User: The target is a TIGR02450 family Trp-rich protein: MTSNTTIPNKTASIETLSNVNGVGHCQYNAPKNQVSPKALLNSKWTKVHVTNKEKHFLVTSVTFDEWQNVVECKIEAVISNNEYLLDWRELKQADKWRLGWN

The starting nanobody is: QVQLQESGGGLVQAGGSLRLSCAASGNVSSISAMGWYRQAPGKERELVASITRFGSTNYADSVKGRFTISRDNAKNTVYLQMNSLKPEDTAVYYCAAPRYLTYISRGSFTERYDYWGQGTQVTVSS

Modelled complex:
Amino acid sequence: MTSNTTIPNKTASIETLSNVNGVGHCQYNAPKNQVSPKALLNSKWTKVHVTNKEKHFLVTSVTFDEWQNVVECKIEAVISNNEYLLDWRELKQADKWRLGWN
Amino acid sequence: QVQLQESGGGLVQAGGSLRLSCAASGNVSSISAMGWYRQAPGKERELVASITRFGSTNYADSVKGRFTISRDNAKNTVYLQMNSLKPEDTAVYYCAAPRYLTYISRGSFTERYDYWGQGTQVTVSS
């Protein structure tokens, strides 16, 4: 069953996917960061909703399977050196992470 | 120091289904991803499906849409649901946490120990 732009829900300021090139199904798509597996290592990130006084992070380790999919990603908080396992796909969510240290 | 034990293999007619299980014990927290491999007679072992600790899954093209990998973290068990089986799926199936390539910020690689089960035979008859 297709869930499409039968209702272009609203004017979106963000480029959206559509059945037709250049037409928005009018659904607001959450902003996404451009990040790829090959660019993960040493990438710098800012946590949007700061917890534990840890705002700035560095990706310090990335593990790939034989199909070159990321199976493990570790980030390190700059101020504390605490290290966390992260589902790398979460970095695509701009409401949770911002690229760079800002 | 991880032990993997497969179960659920057997003989099934084409079009049928089997569910494989892989119970992990020991230092399971060291495993970043687990997978199912298979090896048919005269062929190289191939990765069929993988699942990460966060539940991200990947499949070989030959099994997409027919096989589903899943995990039960409470039981440290990974499953492979195999539907619409074909004679070409006949193989020994291995549960594994194989060594993957890890890149570290300082530009070095690190190795991990391979962990493999003993294998379970799946035979799909015409």

Everything said here about structures and binding comes from computational prediction, not measurement.

Would you expect F54R+Y103F in the binder to destabilise the complex?

Advisor: Yes, it is likely much less stable, with no reliable binding pose. Originally, F54 in CDR2 rests against target L85, L86 and D87, while Y103 in CDR3 meets target F64 and pairs backbones with V62. Arginine may suit the leucines poorly, though the lost tyrosine hydroxyl could also matter.

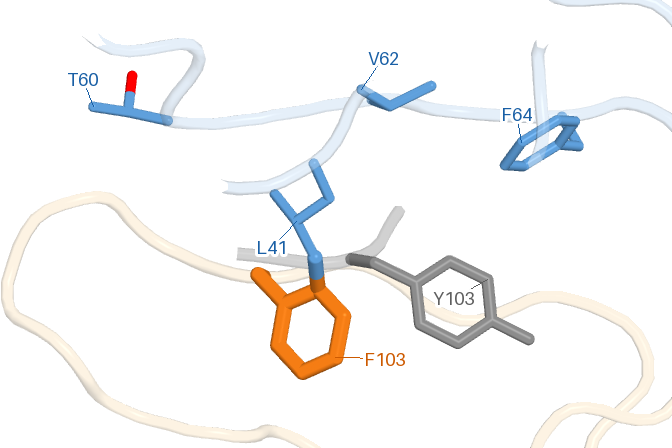
Y103F beside target V62 and F64, with the old side chain gray, the new one orange and target residues blue. Throughout, dashed lines are the polar contacts of just the one model drawn; the text follows the consensus of the predictions, so the two can differ.

User: What does S56D+N58W do to the strength of the complex?

Advisor: It is predicted to weaken it greatly, leaving the binder's placement uncertain. In the starting CDR2, S56 grazes target R89 and N58 lies against target W67 and N69. Tryptophan may be too bulky there, but neither substitution is tested alone.

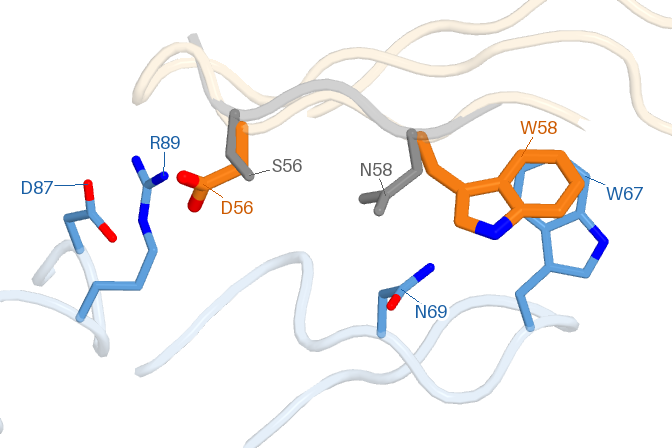
S56D+N58W overlaid on the earlier pose, near target W67, N69 and R89.

User: Does F54Y+Y59S impair binding?

Advisor: Yes, predicted binding is badly impaired, and no dependable pose emerges. F54Y adds a hydroxyl beside target L85 and L86, where burying it could be costly. Binder Y59 only brushes target W67, so any harm from serine might be indirect.

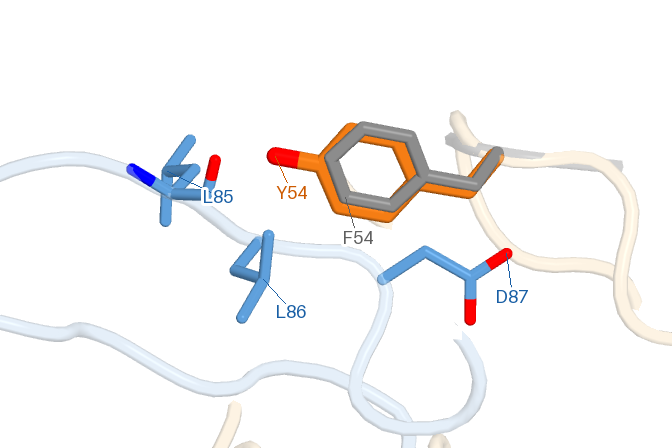
F54Y overlaid on the earlier pose, beside target L85, L86 and D87.

User: Does S32G+S105T make this a weaker binder?

Advisor: Yes, far weaker in the prediction, without a convincing pose. Binder S32 originally contacts target E72, while S105 hydrogen-bonds to target N42 and the backbone of V59 and T60. Threonine's extra methyl might crowd that network, and glycine might loosen CDR1.

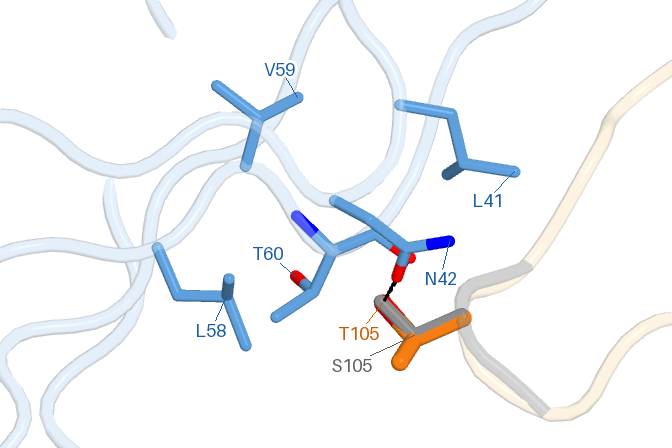
S105T among target N42, V59 and T60.

User: Would you expect F54L+Y100L to destabilise the complex?

Advisor: Yes, it is likely destabilised. L54 loses the ring's hold on target L85, L86 and D87. Binder Y100 covers target T63, F64, D65 and V71, whereas L100 keeps only D65. The binder also shifts, losing packing against target E66 and E72 and the contact of its R53 with target L85.

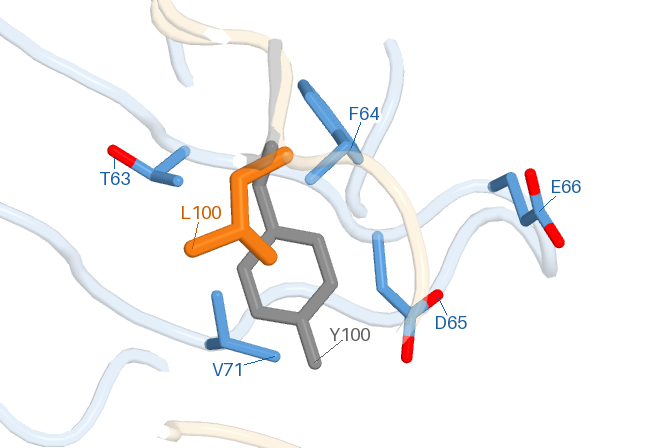
Y100L beside target T63, F64, D65 and V71.

User: What does Y100H+R112N do to the complex's strength?

Advisor: It weakens it, according to the model. Of the tyrosine's partners, H100 retains only target T63, and neutral N112 loses arginine's salt bridge to target E72. Either loss could be responsible.

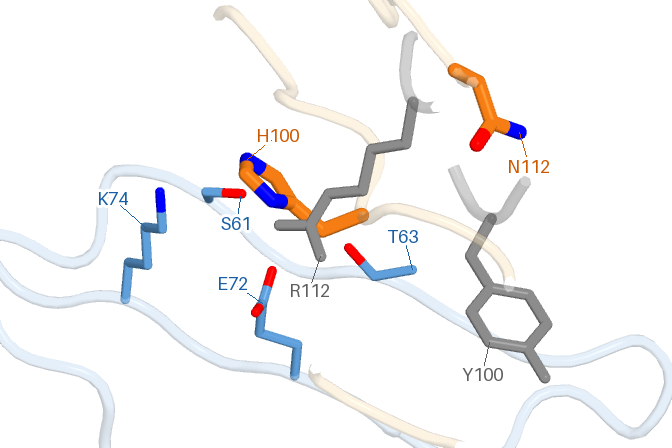
Y100H+R112N near target T63 and E72, with the old binder overlaid on the new pose.

User: Does R53S+F54L impair binding?

Advisor: Yes, computed binding suffers severely, and the binder cannot be placed with confidence. Its R53 and F54 both originally lean on target L85, so shortening them plausibly uncovers that hydrophobic patch.

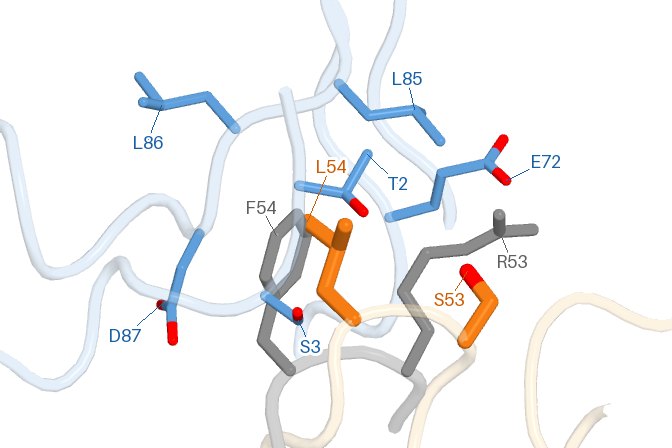
R53S+F54L near target E72, L85, L86 and D87.

User: Does Y59H+Y100L make this a weaker binder?

Advisor: No, a stronger one by prediction, and this mutant becomes the best design so far. The contacts don't explain why: H59 loses a glancing contact with target W67, L100 keeps just target T63 and D65, and binder N58 stops resting on target N69. Since L100 is acceptable here, F54L looks the likelier problem in F54L+Y100L.

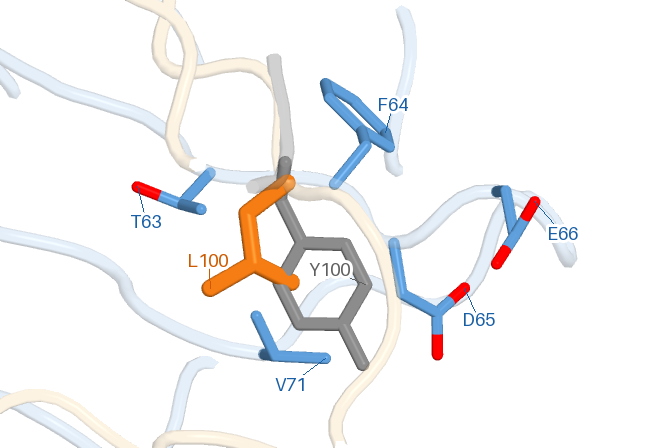
Y100L with target T63, F64, D65 and V71.

User: Building on that design, would you expect R53D+Y103F to destabilise the complex?

Advisor: Yes, it is likely greatly destabilised, with no trustworthy pose. R53D replaces a long positive side chain on target L85 with a short negative one, which the acidic site may repel. Y103F, beside target F64, again accompanies a large loss, but its share is unknown.

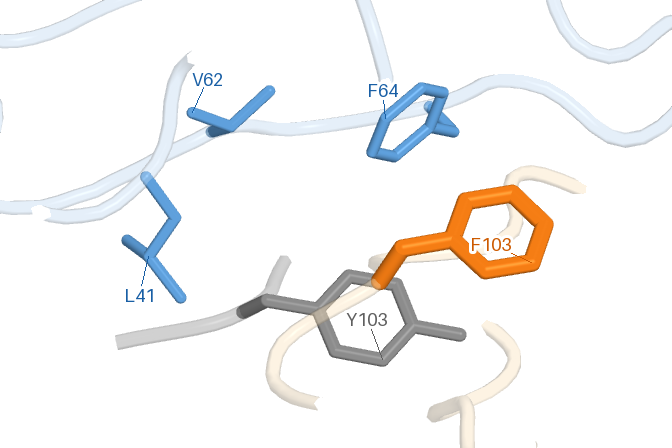
Y103F overlaid on the earlier pose, near target L41, V62 and F64.

User: What does S56A+L100G do to the strength of the complex?

Advisor: It is expected to weaken it. Binder position 56 skims target R89 either way, but G100 gives up leucine's contacts with target T63 and D65 and merely grazes F64. That missing side chain is the likelier cause.

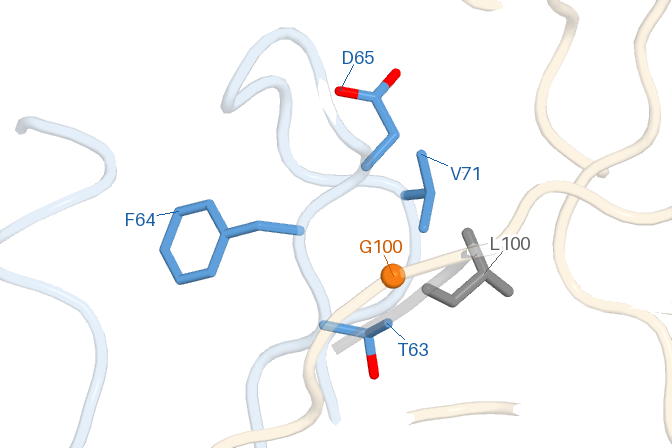
L100G beside target T63, F64 and D65.

User: Does I104T+D114S impair binding?

Advisor: No, it improves predicted binding, and both substitutions carry forward. T104, like isoleucine, only brushes target L41, T60 and S61, and binder position 114 has no lasting contact before or after. Binder N58 gains a hydrogen bond to target N69, so the benefit may be indirect.

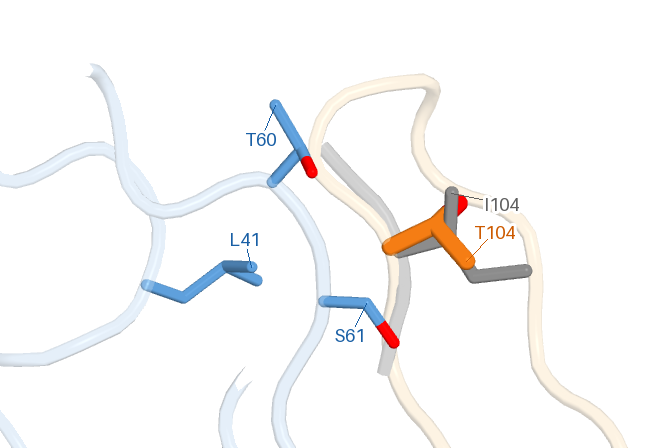
I104T beside target L41, T60 and S61.

User: Does H59Y+S105A make this a weaker binder?

Advisor: No, modelled binding is about unchanged, so neither substitution is kept. Y59 regains its light touch on target W67. In the best design so far, S105 just sits against target T60 and shares a backbone hydrogen bond with it. Alanine does both, suggesting that small size matters more here than the hydroxyl.

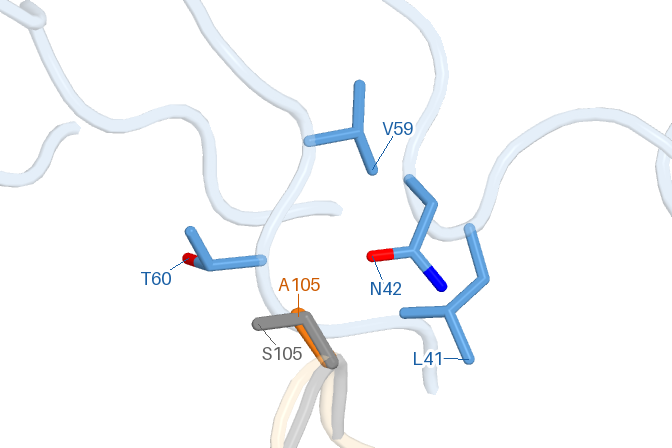
S105A near target N42, V59 and T60.

User: Would you expect H59Y+P98L to destabilise the complex?

Advisor: No, it is likely much more stable, making this the best design so far. Y59 again brushes target W67. Binder P98 lies against target E66 and W67, whereas L98 only grazes D65, and the hydrogen bond from binder N58 to target N69 disappears. These contacts don't explain the gain. Removing proline may let CDR3 settle better, though P98L is never tested alone.

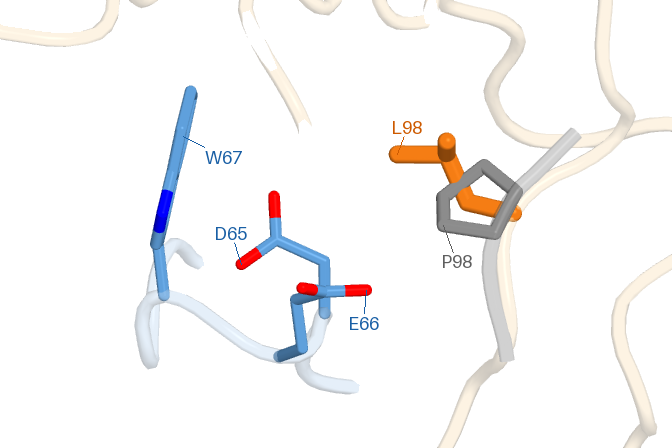
P98L beside target D65, E66 and W67.

User: What does L100M+R112F do to the complex's strength?

Advisor: It weakens it in the prediction. Binder L100 now contacts target T63, D65 and V71, and methionine drops D65. F112 cannot form the salt bridge to target E72. Both mutants lacking R112 fare worse, which suggests its charge helps, although both also alter position 100.

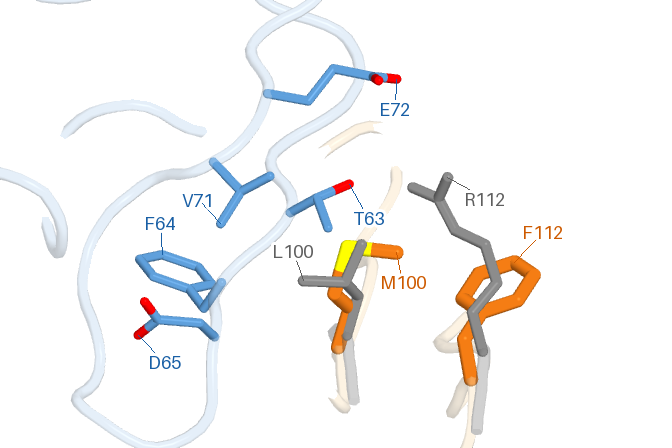
L100M+R112F near target T63, D65, V71 and E72.

User: Does S32Y+L101Y impair binding?

Advisor: Yes, binding is predicted to fall sharply, with no well-defined pose. Binder S32 now hydrogen-bonds to target E72, where tyrosine may not fit. L101 pairs its backbone with target F64. Tyrosine could make the same bond, but its ring might displace the loop.

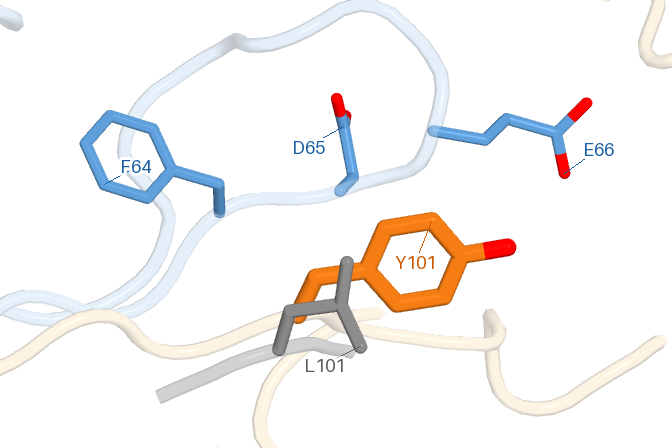
L101Y overlaid on the earlier pose, beside target F64, D65 and E66.

User: Does A33Y+Y103W make this a weaker binder?

Advisor: Yes, much weaker as modelled. Y33 keeps alanine's contact with target V71 and adds packing and a hydrogen bond to D65, while W103 preserves the contacts with target V62 and F64. However, binder R53 loses target L85 and a salt bridge to E72, and binder F54 loses a backbone hydrogen bond to target R89. The added bulk may push CDR2 away, outweighing the local gain.

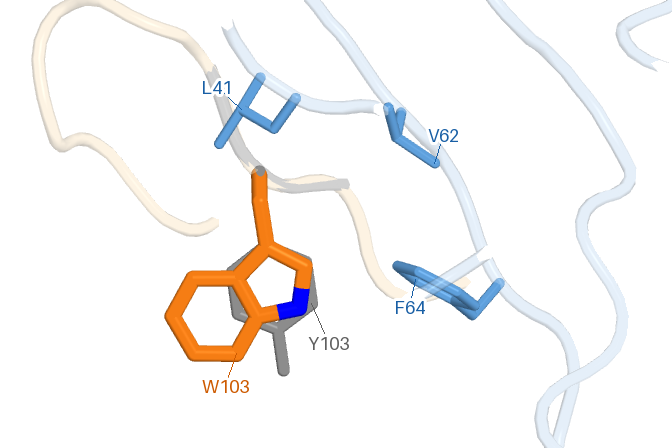
Y103W beside target L41, V62 and F64.

User: Which design is best overall?

Advisor: The one carrying P98L+Y100L+I104T+D114S, with position 59 back to tyrosine. It has a confidently modelled interface and is predicted to bind far better than the starting nanobody.

Its sequence is: QVQLQESGGGLVQAGGSLRLSCAASGNVSSISAMGWYRQAPGKERELVASITRFGSTNYADSVKGRFTISRDNAKNTVYLQMNSLKPEDTAVYYCAALRLLTYTSRGSFTERYSYWGQGTQVTVSS

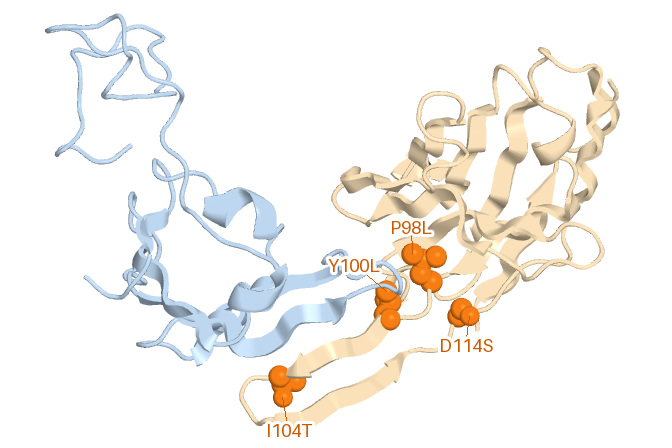
The final complex, with the target pale blue, the binder pale orange and side chains differing from the start as orange spheres.

User: What does this target want from a binder?

Advisor: The predictions favor a CDR3 that pairs with the target's strand, with the backbones of binder L101, Y103 and S105 bonding to target F64, V62 and T60. Within that loop they favor leucine at 100 against target T63, D65 and V71, T102 hydrogen-bonding to target T63, and a small residue at 105. Binder L98, T104 and S114 accompany gains despite little direct contact.

Around this, they favor binder F54 on target L85 and L86, positive R53 and R112 plus small, polar S32 around target E72, and compact A33 on target V71. Binder Y37 hydrogen-bonds to target E66, while binder L47, N58 and A60 surround target W67.

They disfavor replacing binder F54, Y103 or either of those arginines, putting glycine at 100, and adding large aromatics at 32, 33, 58 or 101. Because every mutant carries two substitutions, these preferences for individual positions remain inferences.